Researcher: This site on a Staphylococcaceae globin mixes hydrophobic patches with charged side chains, many acidic, so an antibody must cover the former while accommodating the latter.

The target sequence is: MTSPYEAIGQEKLYAVIDRFYDYVKADDRINHLFPAELNETARKQKQFLTQFLGGPSLYTEEHGHPMLRMRHLPFQITPAARDAWLENMHRALDDFEIDEPVKNYIFERLSLTATHMVNTE

The starting Fv is: VH: EVQLVQSGAEVKKPGESLKISCKGSGYTNDRYLVGWVRQMPGKGLEWMGIIFFRWLSTRYSPSFQGQVTISADKSITTAYLQWSSLKASDTAMYYCARRPLISDDASKFLWGQGTLVTVSS VL: DIVMTQTPLSSPVTLGQPASISCRSSQSLVDLYIPTLLSWLQQRPGQPPRLLIYEVSKRDSGVPDRFSGSGAGTDFTLKISRVEAEDVGVYYCMQSKEYPYTFGGGTKVEIK

The two are predicted to dock like this:
Amino acid sequence: MTSPYEAIGQEKLYAVIDRFYDYVKADDRINHLFPAELNETARKQKQFLTQFLGGPSLYTEEHGHPMLRMRHLPFQITPAARDAWLENMHRALDDFEIDEPVKNYIFERLSLTATHMVNTE
Amino acid sequence: EVQLVQSGAEVKKPGESLKISCKGSGYTNDRYLVGWVRQMPGKGLEWMGIIFFRWLSTRYSPSFQGQVTISADKSITTAYLQWSSLKASDTAMYYCARRPLISDDASKFLWGQGTLVTVSS
Amino acid sequence: DIVMTQTPLSSPVTLGQPASISCRSSQSLVDLYIPTLLSWLQQRPGQPPRLLIYEVSKRDSGVPDRFSGSGAGTDFTLKISRVEAEDVGVYYCMQSKEYPYTFGGGTKVEIK
Repeated sequence: MTSPYEAIGQEKLYAVIDRFYDYVKADDRINHLFPAELNETARKQKQFLTQFLGGPSLYTEEHGHPMLRMRHLPFQITPAARDAWLENMHRALDDFEIDEPVKNYIFERLSLTATHMVNTE
Repeated sequence: EVQLVQSGAEVKKPGESLKISCKGSGYTNDRYLVGWVRQMPGKGLEWMGIIFFRWLSTRYSPSFQGQVTISADKSITTAYLQWSSLKASDTAMYYCARRPLISDDASKFLWGQGTLVTVSS
Repeated sequence: DIVMTQTPLSSPVTLGQPASISCRSSQSLVDLYIPTLLSWLQQRPGQPPRLLIYEVSKRDSGVPDRFSGSGAGTDFTLKISRVEAEDVGVYYCMQSKEYPYTFGGGTKVEIK
């Protein structure tokens, strides 16, 4: 009944995303794919993941259909970059108290989405 | 390379307990799920439940909730399926299947060889 | 729960002739963020299930090109262009979009 967004809540979701970018910034495997200042990147990710988890359509309202935007991302997404992204997101999810069913749902879907975005060997 | 090896066939009587295993090898991380699938004699396949290895959290299909216990021992990369009191209707082939979550193969299941459980008076 | 309905239940086929198996889901398997998680499995007599097709139409490594998958939304098809003796067995579609993951009822392919 409760969406994953409602279950985790905005405050905790945003904290996870901020922690995630702290990890990304320190991770040489992936940090070259991101600008030096991550404020706007984090803002967009909060919009996307809010919508991704069944919350308000914040990303679509500002940026258009996510599928189209993802296909036009300027980055080369390698398997190694995908792996680092998912490992850092998993680590960020681990840092917070989140109901296990909600964590499983979030990560399982992010695993599939991130793998779908790989566009370079 | 990646392999799932299940414990051997079992012949049991009604009322006895049983724990069967699914041991994996060739993994590079603990971010995967393992599920158990039942195939009754002459019948199709049905998912019983899944376990996420990192968090050791389980989800059961509704008809199996409360009927079996799924667990894992991360230190030996092994998932388990157990009954506290077997019934003749538990006679079936049981398969484990693994889906990696940080992998090019994130949408794919790899299958174990199966464990035949026979429960008869 | 998403119900998967397979037809036919049995498909006797002359060697070298095509076979076609249909799978219909009770709900659309389309998702904005993930690929369509519709798979086809082969179970040869006495063997465990084997992945043939994932994400509707992608062949798993080592699967011959005579196997092909197609479809969208709620309607999916597995085709075997030229049935060989080794293709005898039961074929299942499976959705893994939502837990509980569910299988179709199976289609037995046999040589007549």

Modeller: The structures and binding effects here are predictions; none of these binders has been made or assayed. Numbering is sequential along each chain. HC and LC mark the antibody's heavy and light chains, and unprefixed residues are the target's.

Researcher: Is the HC R31I+F52R+A106V design a poorer binder than the start?

Modeller: No, it is predicted to bind better, and becomes the parent sequence. HC Ile31 keeps the arginine's contacts with His90 and Phe107. HC Arg52 leaves Glu108 but hydrogen-bonds to Asn104, while the larger HC Val106 reaches Leu112 as well as Thr115. No single swap can take the credit.

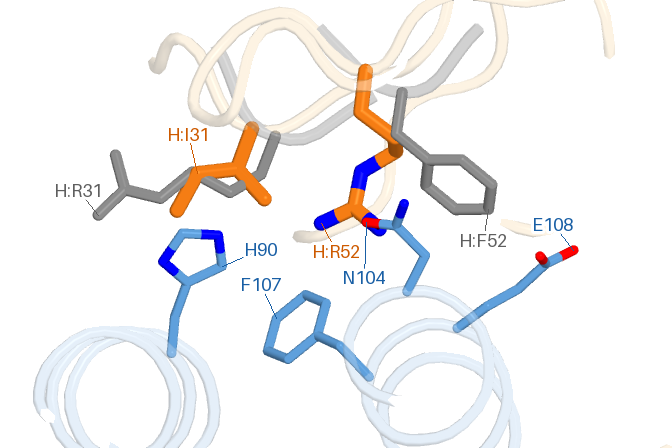
HC F52R+R31I near His90, Asn104, Phe107 and Glu108, with old side chains gray, new ones orange and target residues blue. The close-ups each come from a single predicted structure, whose polar contacts are dashed; a bond that most other predictions lack is treated as absent in the text.

Researcher: Would you label HC I31R+V106A with LC L32E beneficial, detrimental or neutral?

Modeller: Strongly detrimental, as modelled. HC Arg31 keeps Phe107 but loses His90, and HC Ala106 only grazes Leu112 and Thr115. LC Glu32 adds a hydrogen bond to His65, apparently too little compensation.

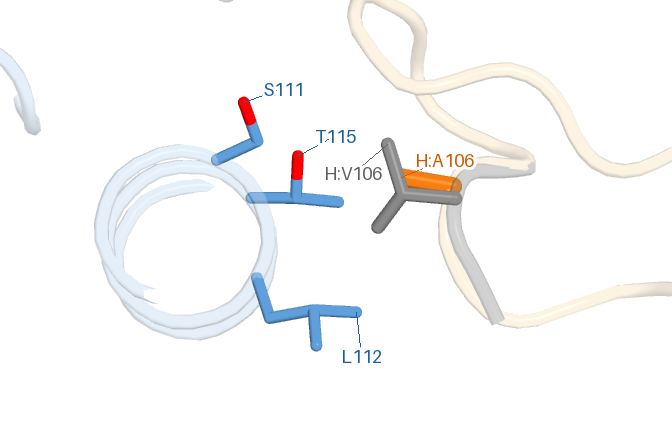
HC V106A beside Ser111, Leu112 and Thr115.

Researcher: What's the binding outcome of HC W55N+S57V with LC Y33L?

Modeller: No meaningful predicted shift, so the parent stays. HC Asn55 trades tryptophan's broad packing for hydrogen bonds to Glu100 and Asn104, while HC Val57 loses serine's bond to Asn104. LC Leu33 keeps tyrosine's contacts and also reaches Met67 and Met70. Gains and losses may cancel.

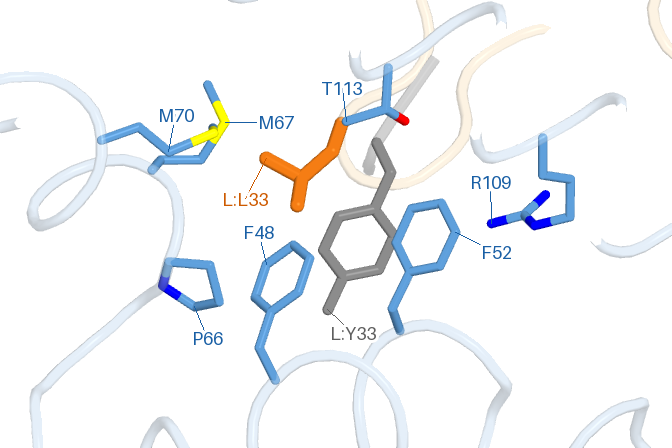
LC Y33L among the target's Phe48, Phe52, Pro66, Met67 and Met70.

Researcher: Suppose HC I31R were present alone. Would the antibody become a poorer binder?

Modeller: Yes, a far poorer one by prediction. HC Arg31 keeps His90 and forms a salt bridge with Glu87, but both it and HC Trp55 lose Phe107. In this parent, the new ion pair may not repay that lost packing.

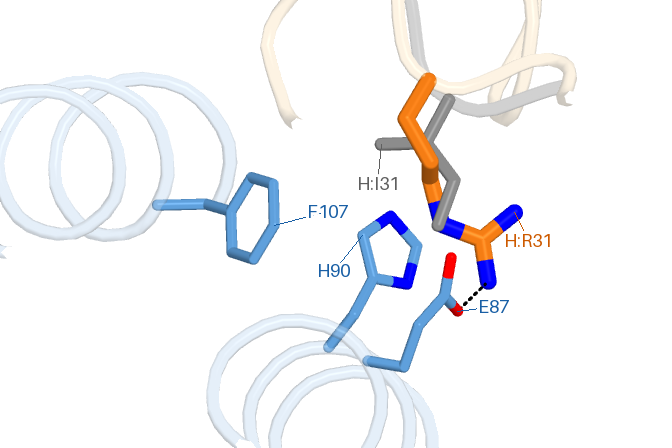
HC I31R beside Glu87, His90 and Phe107.

Researcher: Could HC S103N with LC D31I+S96N cost the binder some grip?

Modeller: Yes, the predicted grip loosens greatly. In the parent, HC Ser103 makes a backbone hydrogen bond with Arg82, LC Asp31 pairs with Arg109, and LC Ser96 grazes Glu108. Isoleucine cannot keep that salt bridge, but the variant has no reliable modelled placement, so the cause is uncertain.

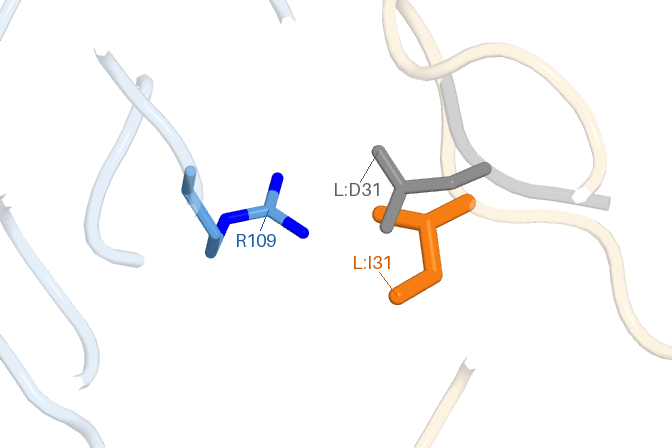
LC D31I near Arg109, overlaid on the parent's pose.

Researcher: Is HC R52L+I102L with LC P35W a poorer binder than the parent?

Modeller: Yes, it is computed to be much poorer. The replaced residues have distinct partners: Asn104 for HC Arg52; Asp83, Leu86, Glu87 and Phe107 for HC Ile102; His116 for LC Pro35. The new complex is too uncertain to show which change matters.

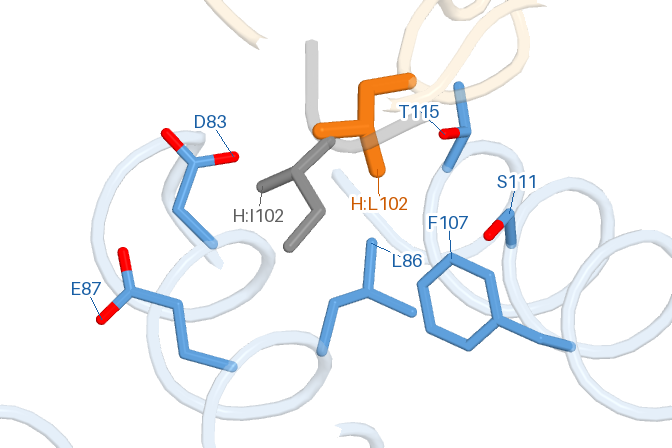
HC I102L near Asp83, Leu86, Glu87 and Phe107.

Researcher: Is HC R52L+V106S with LC Y101H beneficial, detrimental or neutral?

Modeller: Predicted to be very detrimental. HC Leu52 still touches Asn104 but loses the hydrogen bond, and LC His101 loses tyrosine's bond to Glu108. HC Ser106 hydrogen-bonds to Thr115 in place of valine's packing against it and Leu112. Any of these could contribute.

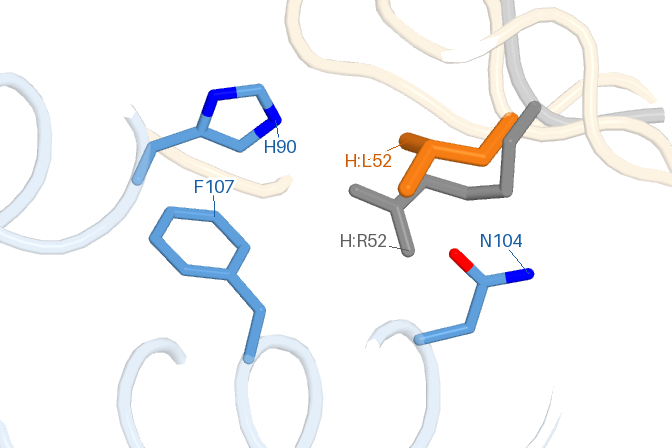
HC R52L near His90, Asn104 and Phe107.

Researcher: What does HC I31R+R52F+R54S do to binding?

Modeller: It gives a predicted improvement, and all three swaps carry forward. HC Arg31 exchanges Phe107 for a Glu87 salt bridge, HC Phe52 trades the Asn104 hydrogen bond for Glu108 packing, and HC Ser54 adds a hydrogen bond to His90. Since HC I31R alone is unfavorable, context matters. Perhaps removing two other arginines relieves crowding of positive charge.

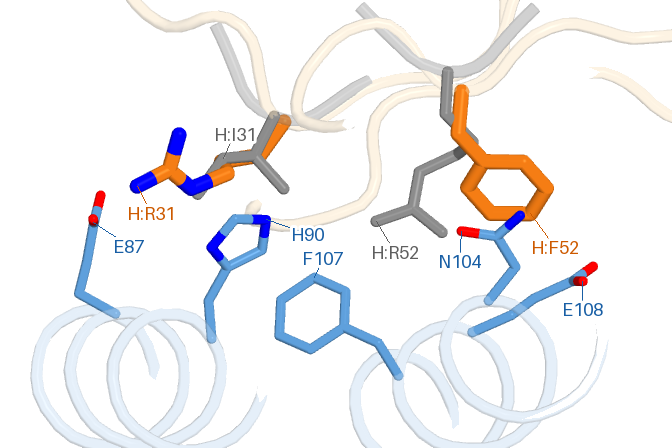
HC R52F+I31R with Glu87, His90, Asn104, Phe107 and Glu108.

Researcher: Suppose HC S103Y were added. Would binding suffer?

Modeller: No, it is expected to improve, and this becomes the parent sequence. Serine makes backbone hydrogen bonds with Arg82 and Thr115. HC Tyr103 instead makes one with Asp83, lies against Asp83 and Glu87, and hydrogen-bonds to Glu87. A broad ring bearing a hydroxyl plausibly suits this acidic patch, even though HC Asp104 loses its salt bridge with Arg82.

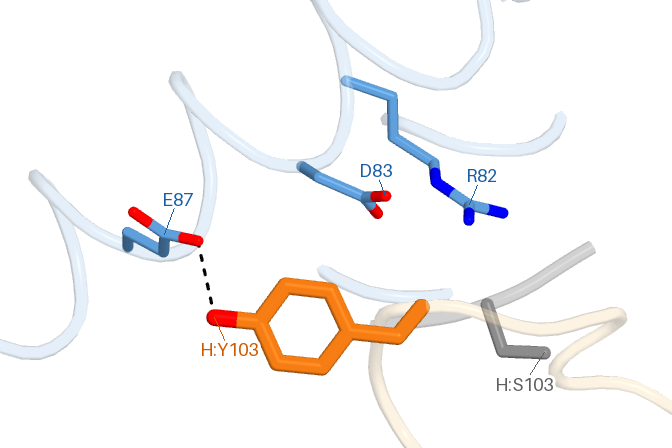
HC S103Y beside Arg82, Asp83 and Glu87.

Researcher: Could HC L101R+V106I with LC P35H weaken the grip?

Modeller: Yes, the modelled grip weakens sharply. In the parent, HC Leu101 rests on Phe107 and Glu108, while HC Val106 and LC Pro35 share Leu112. Added charge or bulk might disrupt that packing, but there is no dependable structure to confirm it.

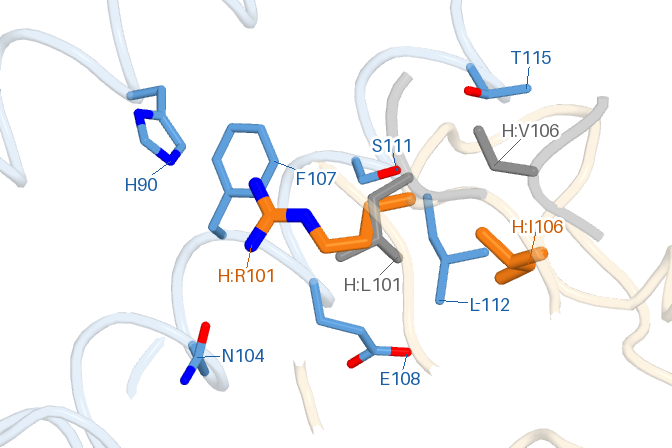
HC L101R+V106I near Phe107, Glu108, Leu112 and Thr115, overlaid on the parent's pose.

Researcher: Is the HC W55E design a poorer binder than the parent?

Modeller: Yes, far poorer in the prediction. HC Trp55 spans His90, Leu93, Asp94, Glu100, Lys103, Asn104 and Phe107. Glutamate retains only Glu100 and Lys103, forming a salt bridge with the lysine, and sits close to the negative Asp94. Because neutral asparagine is tolerated in an earlier combination, repulsion probably matters alongside lost packing.

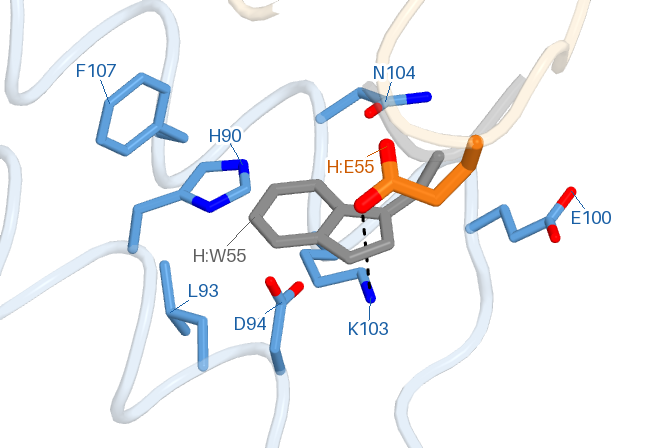
HC W55E among His90, Leu93, Asp94, Glu100 and Lys103.

Researcher: Choose a label for HC R31Y+F52N+I102Y: beneficial, detrimental or neutral.

Modeller: Detrimental, by a large computed margin. HC Tyr31 gains Glu87 but loses the hydrogen bond to His90, and HC Asn52 replaces packing against Asn104 and Glu108 with a bond to Asn104. HC Tyr102 adds hydrogen bonds to Glu87 and the Asp83 backbone, while HC Trp55 loses some contacts. The new bonds apparently fail to compensate.

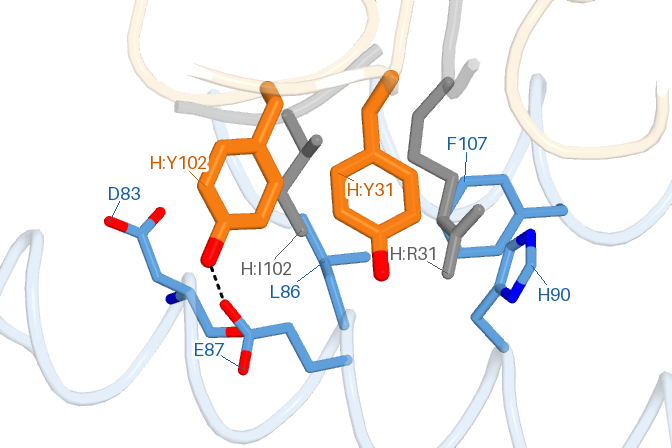
HC I102Y+R31Y with Asp83, Leu86, Glu87, His90 and Phe107.

Researcher: What's the outcome of HC F52T+W55I with LC P35H?

Modeller: A large reduction in predicted binding. The swaps remove two aromatic side chains around Asn104 and the proline against Leu112 and His116. The variant cannot be placed with confidence, so its contacts offer no explanation.

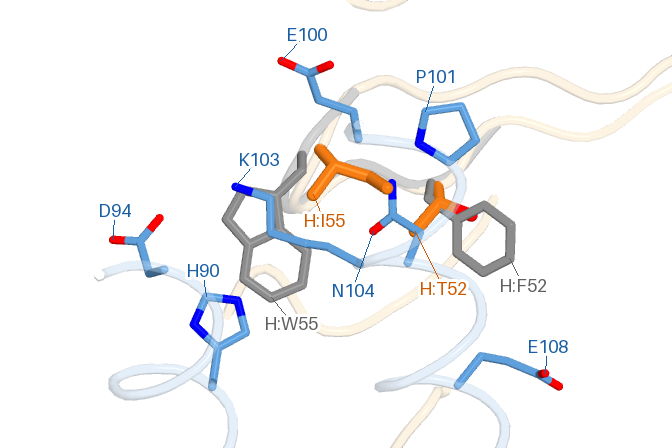
HC W55I+F52T near His90, Asp94, Asn104 and Glu108, overlaid on the parent's pose.

Researcher: Suppose HC L101V were present. Would this be a poorer binder?

Modeller: Yes, it is predicted to be poorer. Valine keeps Phe107 and the backbone hydrogen bond with Ser111 but loses Glu108. HC Phe52 also shifts from Asn104 and Glu108 to His90 and Phe107. Leucine's extra reach seems to support the surrounding packing.

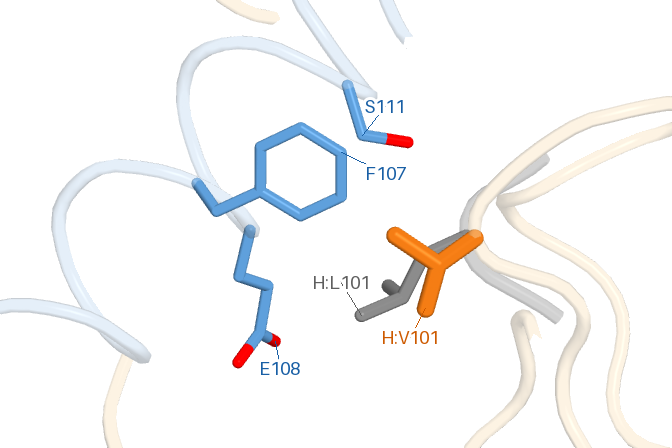
HC L101V beside Phe107, Glu108 and Ser111.

Researcher: Could HC D30E+R31N+F52L cost some grip?

Modeller: Yes, a great deal, as modelled. HC Glu30 loses a marginal contact with His90. HC Asn31 only brushes His90, whereas arginine hydrogen-bonds to it and reaches Phe107. HC Leu52 keeps Asn104 but loses Glu108. Their individual effects cannot be separated.

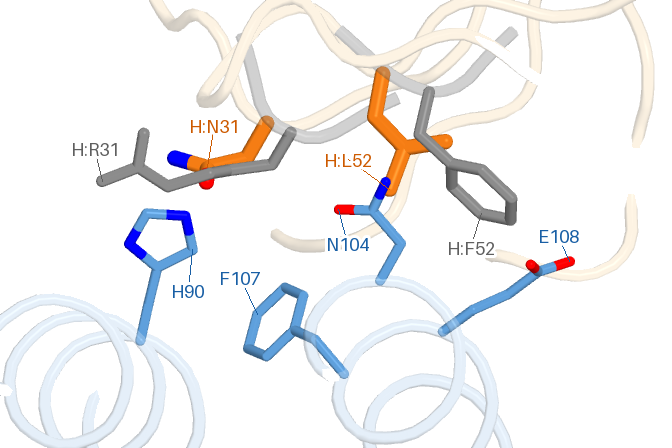
HC F52L+R31N with His90, Asn104, Phe107 and Glu108.

Researcher: Which design is best overall?

Modeller: The one carrying HC R54S+S103Y+A106V relative to the start. It is predicted to bind far better, with a confidently modelled interface.

Its sequence is: VH: EVQLVQSGAEVKKPGESLKISCKGSGYTNDRYLVGWVRQMPGKGLEWMGIIFFSWLSTRYSPSFQGQVTISADKSITTAYLQWSSLKASDTAMYYCARRPLIYDDVSKFLWGQGTLVTVSS VL: DIVMTQTPLSSPVTLGQPASISCRSSQSLVDLYIPTLLSWLQQRPGQPPRLLIYEVSKRDSGVPDRFSGSGAGTDFTLKISRVEAEDVGVYYCMQSKEYPYTFGGGTKVEIK

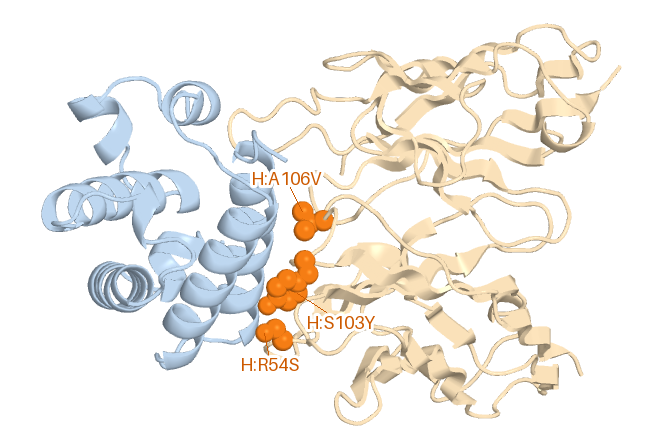
The whole final complex, with the target pale blue, the binder pale orange and the side chains of HC R54S+S103Y+A106V as orange spheres.

Researcher: What does this target want from a binder?

Modeller: The predictions favor broad packing along its helices, edged with hydrogen bonds. Single swaps support HC Tyr103 against Asp83 and Glu87, HC Trp55 across the patch around Asp94 and Phe107, and the reach of HC Leu101 toward Glu108.

Combined swaps suggest, less firmly, hydrophobic HC Val106 at Leu112, and aromatic HC Phe52 together with small, polar HC Ser54 and HC Arg31. In the modelled interface, HC Ile102 also covers Leu86, and LC Tyr33 covers the target's Phe48 and Phe52, where leucine may serve too.

The predictions disfavor an acid at HC 55, a shorter side chain at HC 101, and arginines at HC 31, 52 and 54 together. They also caution against giving up packing merely to gain a salt bridge.